Interviewer: A lone phenylalanine stands out in our target, a ferredoxin from Bacteroidota. We begin with a 73-residue minibinder.

Target: MINITIIDQDNNEHKIELDENCGLNLMEVCKTNDIDVEGVCGGMALCATCHCLVESNHKLEKKQDAEIAMLNQCFNLEKNSRLSCQIQVSKEIDGLNIRLIGDY

Starting binder: GPPPSRMLAAVKIERDGNLYTVTVRFRLANGKIEVKSTAEFEAEPGEEELVERIVLAYIEEAKREFLRLVEAQ

A model of the two together, with the target as the first chain:
Amino acid sequence: MINITIIDQDNNEHKIELDENCGLNLMEVCKTNDIDVEGVCGGMALCATCHCLVESNHKLEKKQDAEIAMLNQCFNLEKNSRLSCQIQVSKEIDGLNIRLIGDY
Amino acid sequence: GPPPSRMLAAVKIERDGNLYTVTVRFRLANGKIEVKSTAEFEAEPGEEELVERIVLAYIEEAKREFLRLVEAQ
């Protein structure tokens, strides 16, 4: 089991306990917990509404070209920007803090 | 002087079977300029790379139009 923290766009904090082997990405975690329900990618990796800031010190997997291309379309890009659909649940993200900043 | 109005971008992708619906919205926070476009296309399972290319091309086209309107203001 791992624990993550998600701060939604209303600045509400959600502390979520997850099975590290659940097979979900963080966009799917948000959807199953009714957080930011408008971020609908249909399982795809390209959704600007998945835009989040990683606010903890984790070494995440390198961004793939598709994630970089989508992030480059955003006007509010930050150095710690990721797409939540590109962050897989795993033991390595235990203690992750993210802030959802996608705007629709 | 005051900073220019904040630019906002949103992309929504919906899938129903093989049908994809992409909605792209670029706007100024002050409400004076908005480009909102919706496109539909089909793709087979396993064609995720093609879908990504189509979506990015559509986004780039809408973004180009938006920036053109902002610059003409």

What kind of evidence do we have?

Designer: Every structure and binding effect here is a model prediction, not an experimental finding. Each step is compared with the parent sequence, the best binder so far. The first parent has no reliable placement on the target.

Interviewer: First come leucine in place of Met7 and tyrosine in place of Arg27, on the binder's first and second strands. Does it hold on any differently?

Designer: Yes, it is predicted to lose hold. It still finds no settled position, so contacts cannot explain why.

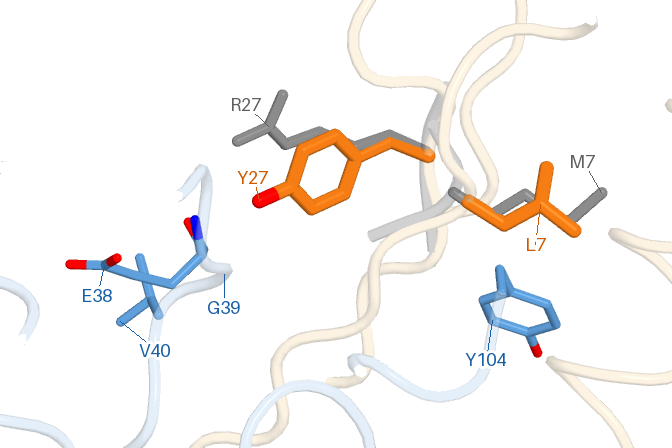
Leucine at 7 and tyrosine at 27 near target Glu38, Val40 and Tyr104, with old side chains gray, new ones orange and target residues blue. In every panel, a dashed line is a polar contact in that particular model; the discussion ignores those that don't recur across predictions.

Interviewer: Is binding gained or reduced with isoleucine in place of Val51, in the helix?

Designer: Neither; predicted binding is about the same, and the placement stays uncertain. The parent stands.

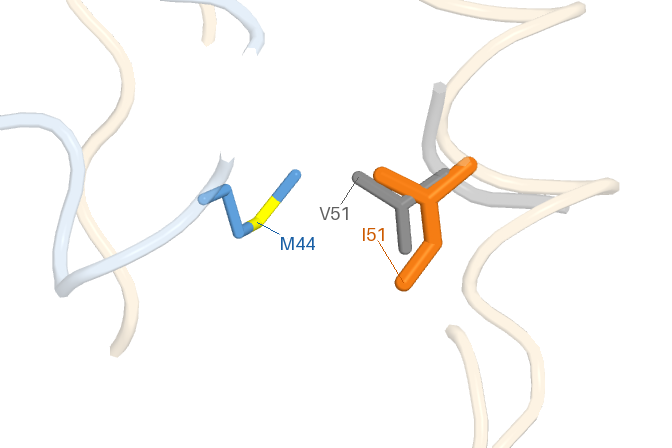
Isoleucine in place of Val51, with target Met44.

Interviewer: Does leucine in place of Arg15, on the first strand, tighten the grip?

Designer: Seemingly not; the modelled grip stays similar, still without a defined interface. We keep arginine.

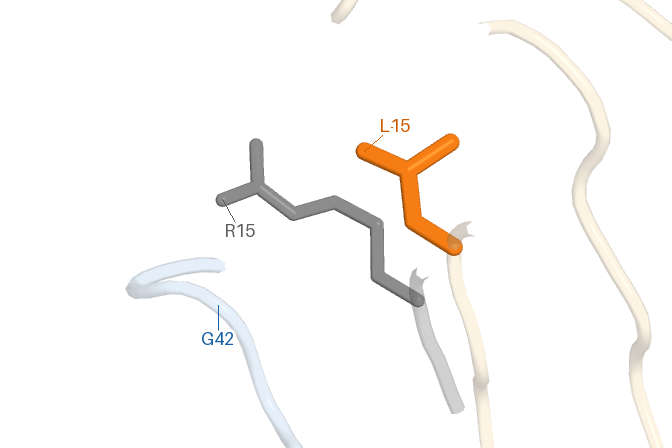
Leucine in place of Arg15, with target Gly42.

Interviewer: With methionine in place of Ile59, in the helix, does the hold change?

Designer: Yes, it is predicted to hold far better. A definite pose appears, with Met59 against target Met70 and Gln73. Its flexible, unbranched chain probably fits where isoleucine cannot. This becomes the parent.

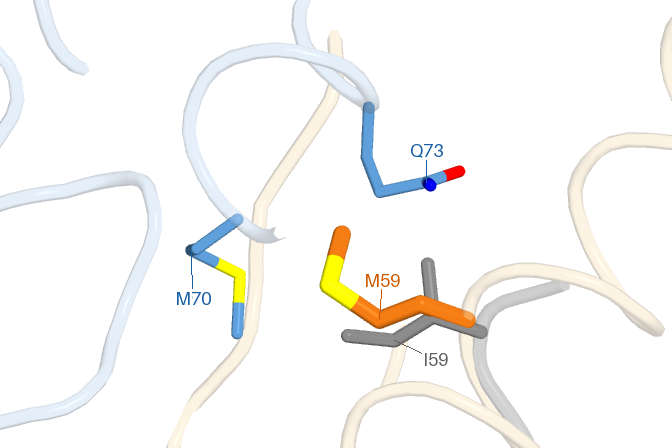
Methionine in place of Ile59, with target Met70 and Gln73.

Interviewer: Next are proline in place of Ile13, tyrosine in place of Phe26 and serine in place of Glu60. On the target, Ile13 touches Met44 and Leu46, Phe26 meets Phe75, and Glu60 grazes Gln73. Is binding gained or reduced?

Designer: Greatly reduced, the prediction says. The pose dissolves, and no single mutation can be blamed.

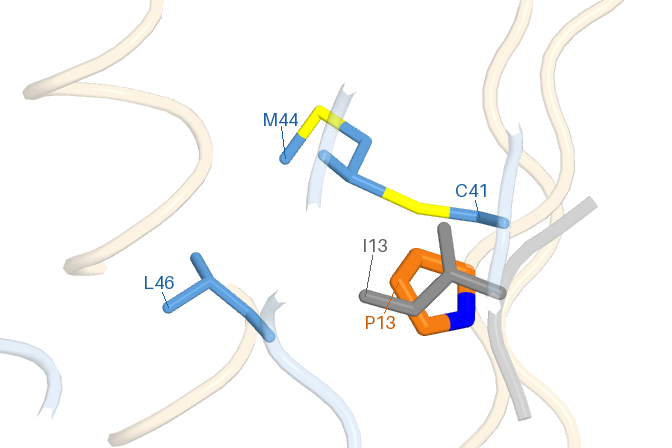
Proline in place of Ile13, with target Cys41, Met44 and Leu46.

Interviewer: Ser37, on the third strand, has no lasting target contact. Does valine in its place give a tighter hold?

Designer: Seemingly yes, as modelled, and it enters the parent. Val37 also stays off the target, but binder Ala9 gains a backbone hydrogen bond to target Asp103, while binder Arg25 stops resting on target Tyr104. Valine suits strands, so it may steady the sheet.

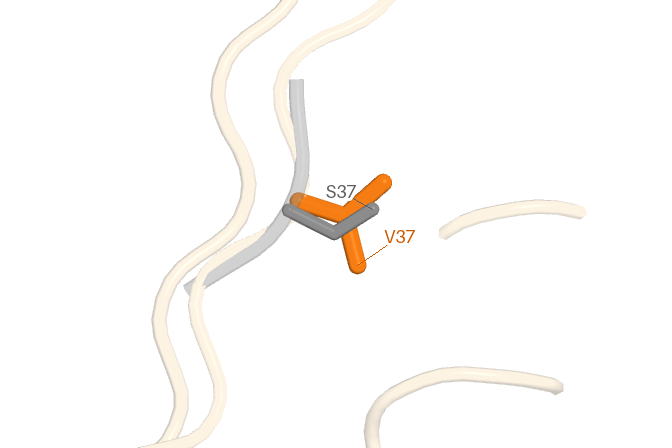
Valine in place of Ser37, with no target residue close enough to draw.

Interviewer: Met59 lies against target Met70 and Gln73. Does leucine in its place change the hold?

Designer: Yes, the predicted hold is far weaker. Leucine touches the same partners, but binder Val11 leaves target Cys47, and binder Arg27 loses its hydrogen bond to target Tyr104. As with isoleucine, branching may spoil the fit.

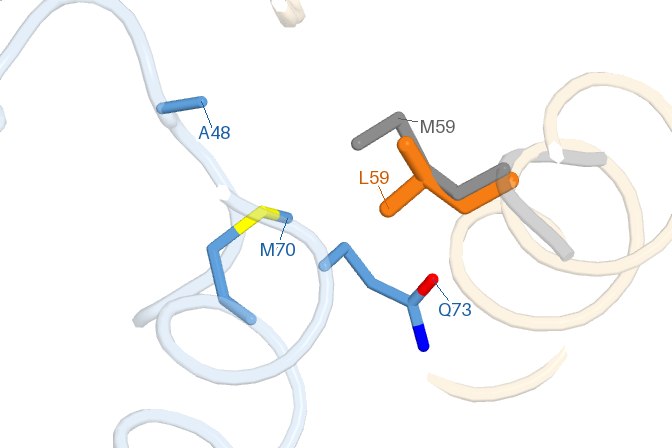
Leucine in place of Met59, with target Ala48, Met70 and Gln73.

Interviewer: Now lysine in place of Ala9, with tyrosine in place of Phe26. Both old residues touch target Phe75, and Ala9 has that bond to Asp103. Is binding gained or reduced?

Designer: Predicted binding is sharply reduced, and no dependable pose remains. A long charged chain or an added hydroxyl could each disturb this nonpolar contact.

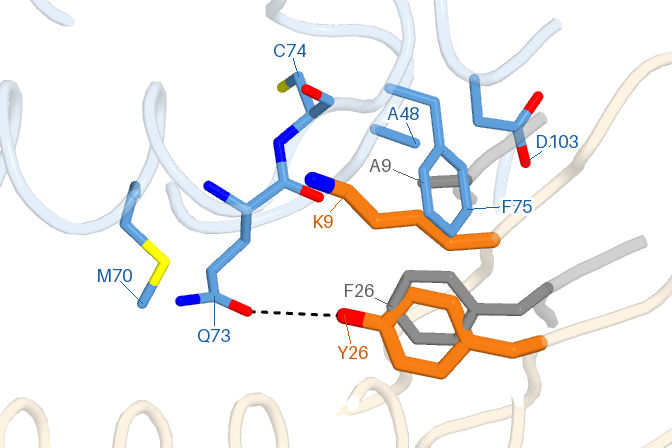
Lysine at 9 and tyrosine at 26, with target Met70, Phe75 and Asp103.

Interviewer: Glu52, in the helix, rests on target Leu46 and Ala66. Does phenylalanine in its place grip more tightly?

Designer: Seemingly not; the computed grip loosens. The ring touches target Ala66 and Met70 but leaves Leu46, and binder Ala9 and Val11 lose contacts. Its bulk may displace the first strand.

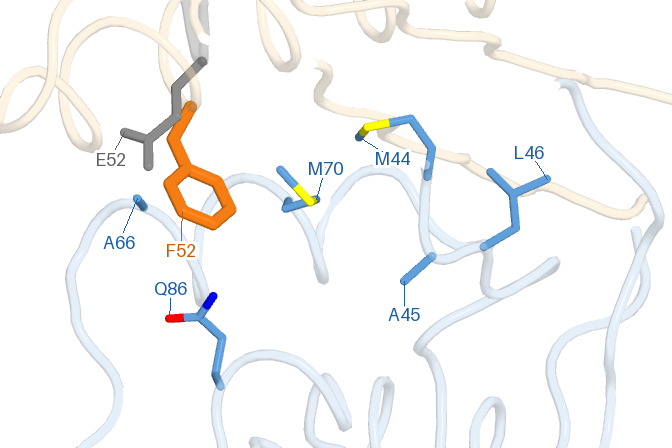
Phenylalanine in place of Glu52, with target Leu46, Ala66 and Met70.

Interviewer: Take isoleucine in place of Ala10, proline in place of Ile13 and isoleucine in place of Val24. Ala10 touches target Tyr104 and Ile13 target Leu46, while Val24, on the second strand, has no steady partner. Any difference in hold?

Designer: Yes, it is predicted to hold better, and all three carry forward. Ile10 spans target Asp103 and Tyr104, Pro13 meets target Leu46 and Cys47, and Ile24 stays clear. Binder Lys12 gains a salt bridge to target Glu38, though binder Val11 loses some packing. Broader coverage may help, but the credit belongs to the set.

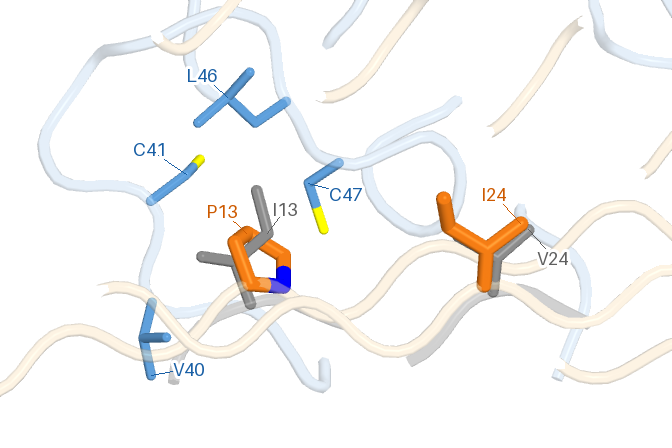
Proline at 13 and isoleucine at 24, with target Val40, Cys41, Leu46 and Cys47.

Interviewer: Next are phenylalanine in place of both Leu8 and Ile10, and glutamine in place of Glu52. The first two touch target Asp103, Ile10 also Tyr104. Glu52 meets target Leu46 and Ala66 and hydrogen-bonds to Ala45's backbone. Is binding gained or reduced?

Designer: Reduced, in the model. Phe10 reaches target Glu38, and Gln52 adds a bond to Ala66's backbone. Target Asp103 gains salt bridges to binder Arg25 and Arg27 but loses its links to Arg6 and Ala9. That trade may be unfavorable, though the mutations cannot be separated.

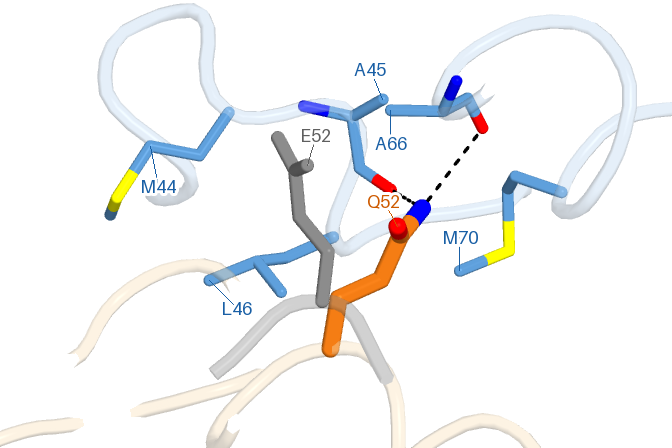
Glutamine in place of Glu52, with target Ala45, Leu46 and Ala66.

Interviewer: Phe26 sits against target Phe75. Does isoleucine in its place, alone, hold more tightly?

Designer: Seemingly not; the predicted grip loosens drastically and the placement becomes uncertain. Being hydrophobic is apparently not enough, and the flat ring probably matters.

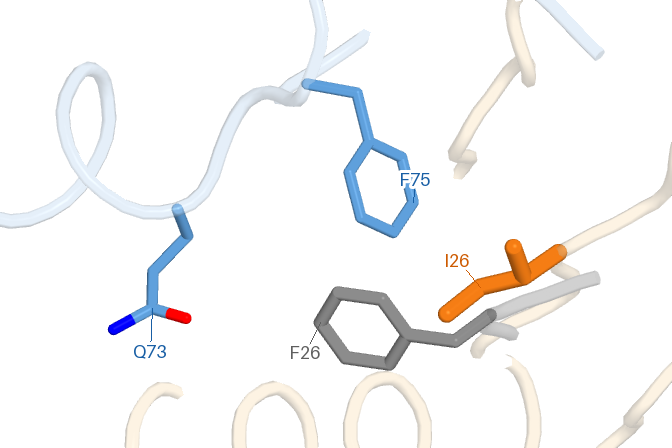
Isoleucine in place of Phe26, with target Gln73 and Phe75.

Interviewer: What about leucine in place of both Pro13, which touches target Leu46 and Cys47, and Phe26, beside target Phe75? Does the hold differ?

Designer: Yes, the modelled hold is far weaker, with no settled pose. Either mutation could be responsible, but every variant lacking Phe26 has come adrift.

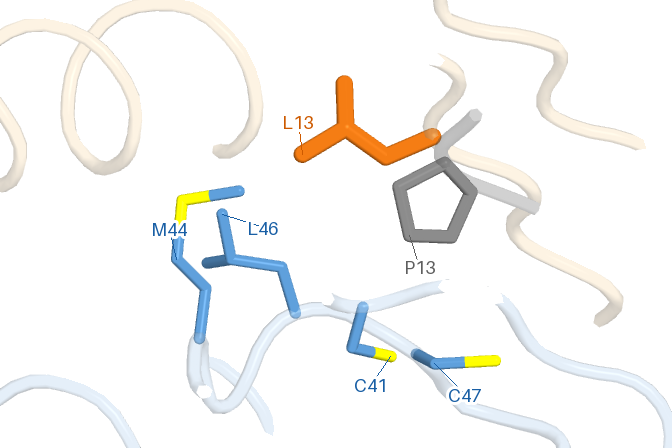
Leucine in place of Pro13, with target Cys41, Met44, Leu46 and Cys47.

Interviewer: Now valine in place of Lys12, which pairs with target Glu38, and isoleucine in place of Val51, which touches target Met44 and Leu46. Is binding gained or reduced?

Designer: Gained, by prediction, and both join the parent. Val12 lies against Glu38 without a salt bridge, and Ile51 keeps the same partners. Binder Val11 gains a backbone-to-backbone hydrogen bond with target Ala48, and Pro13 reaches target Val40. The strand seems better seated, though neither mutation is isolated here.

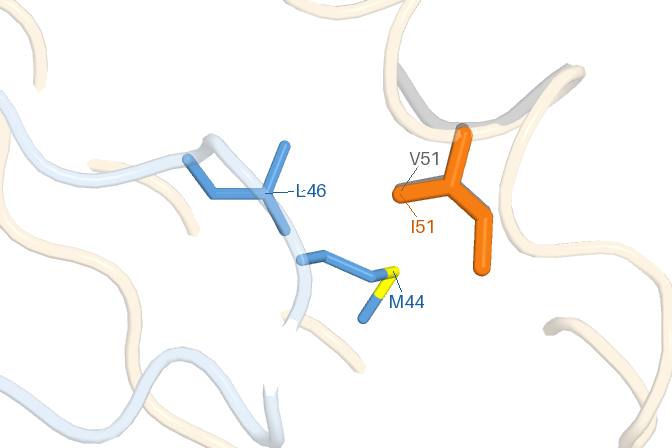
Isoleucine in place of Val51, with target Met44 and Leu46.

Interviewer: Pro13 now touches target Val40, Cys41, Leu46 and Cys47, with a backbone hydrogen bond to Val40. Does isoleucine in its place grip more tightly?

Designer: Seemingly not; the computed grip is much looser. Isoleucine keeps only Leu46. Proline's compact, rigid ring probably shapes the strand to fit this cysteine-bearing loop.

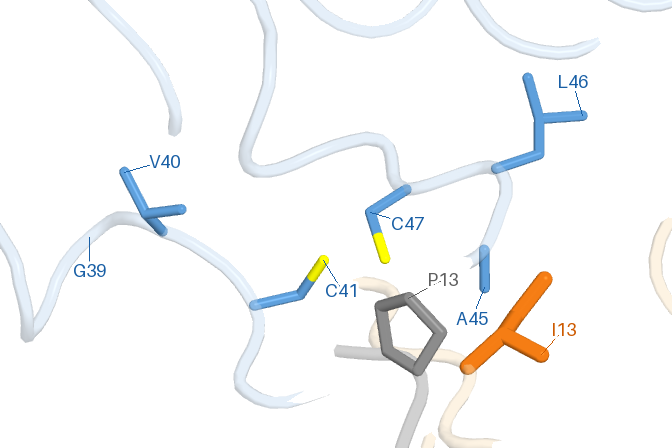
Isoleucine in place of Pro13, with target Val40, Cys41, Leu46 and Cys47.

Interviewer: Leu8 rests on target Asp103. Does tyrosine in its place alter the hold?

Designer: Yes, it is predicted to hold far less well. Tyrosine adds contact with target Tyr104, but the backbone bonds from binder Ala9 and Val11 disappear. A large ring here may pry the strand away, consistent with the earlier phenylalanine variant.

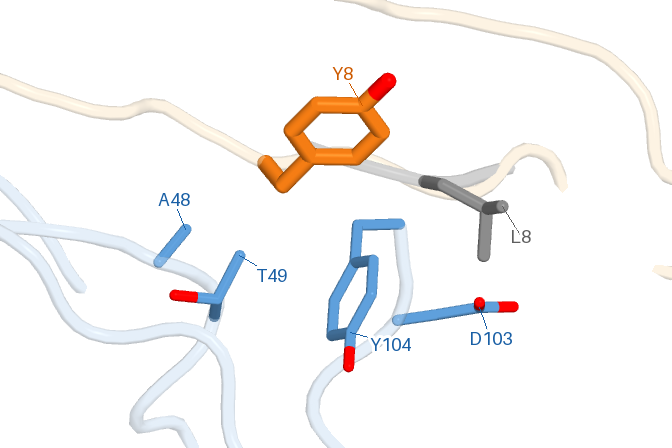
Tyrosine in place of Leu8, with target Ala48, Thr49, Asp103 and Tyr104.

Interviewer: Lys63, in the helix, lies along target Gln73 and Phe75 and hydrogen-bonds to the backbones of Asn72 and Gln73. Is binding gained or reduced with arginine in its place?

Designer: Much reduced, as modelled. Arginine loses the Asn72 bond, and binder Ala9 parts from target Phe75 and Asp103. The charge is unchanged, so the broader tip probably fits poorly.

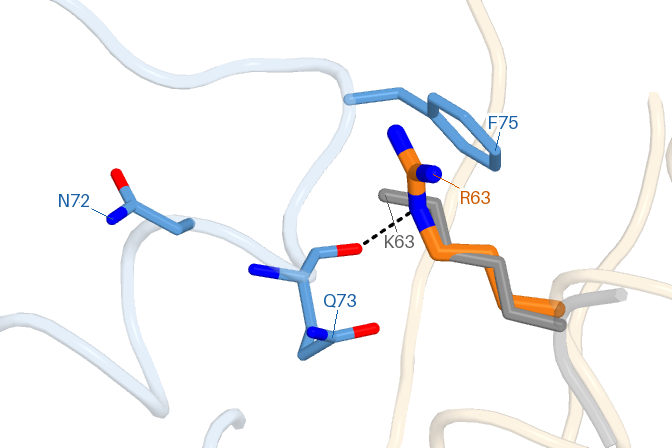
Arginine in place of Lys63, with target Asn72, Gln73 and Phe75.

Interviewer: Met7 touches target Phe75. Does leucine in its place, this time alone, hold more tightly?

Designer: Seemingly not; the predicted grip is far looser. The binder shifts, Leu7 meets target Ala48, Gln73 and Cys74 instead, and binder Ala9 and Ile10 lose target Asp103. Methionine's flexibility may be what suits Phe75.

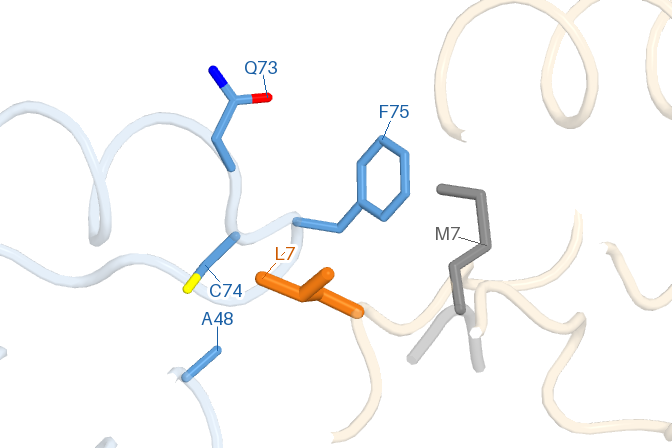
Leucine in place of Met7, with target Ala48, Gln73, Cys74 and Phe75.

Interviewer: Which design comes out best?

Designer: The parent carrying Ile10, Val12, Pro13, Ile24, Val37, Ile51 and Met59. It is predicted to bind far better than the start, with a confidently modelled interface.

Final binder: GPPPSRMLAIVVPERDGNLYTVTIRFRLANGKIEVKVTAEFEAEPGEEELIERIVLAYMEEAKREFLRLVEAQ

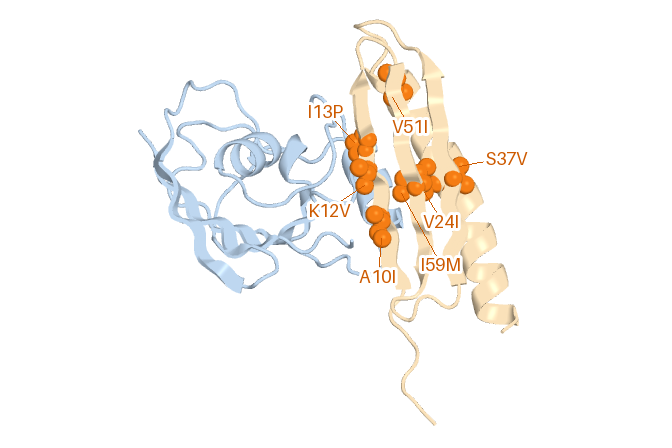
The final complex, target pale blue and binder pale orange, with side chains that differ from the start as orange spheres.

Interviewer: So what does this target want from a binder?

Designer: The predictions favor a nonpolar surround for target Phe75, built from the binder's aromatic Phe26, flexible Met7 and small Ala9, along with Phe66 and Leu67. They favor unbranched Met59 against target Met70 and Gln73, and Lys63 reaching the neighboring backbone. At the target's loop from Val40 to Cys47, they favor Pro13, with binder Ile51 and Glu52 against Leu46.

The first strand should lie close enough for backbone bonds to target Ala48 and Asp103, helped apparently by strand-friendly Val37. The predictions disfavor replacing Phe26 or Pro13, branching at 7 or 59, large rings at 8 or 52, and arginine at 63, even where the new side chain still touches the target.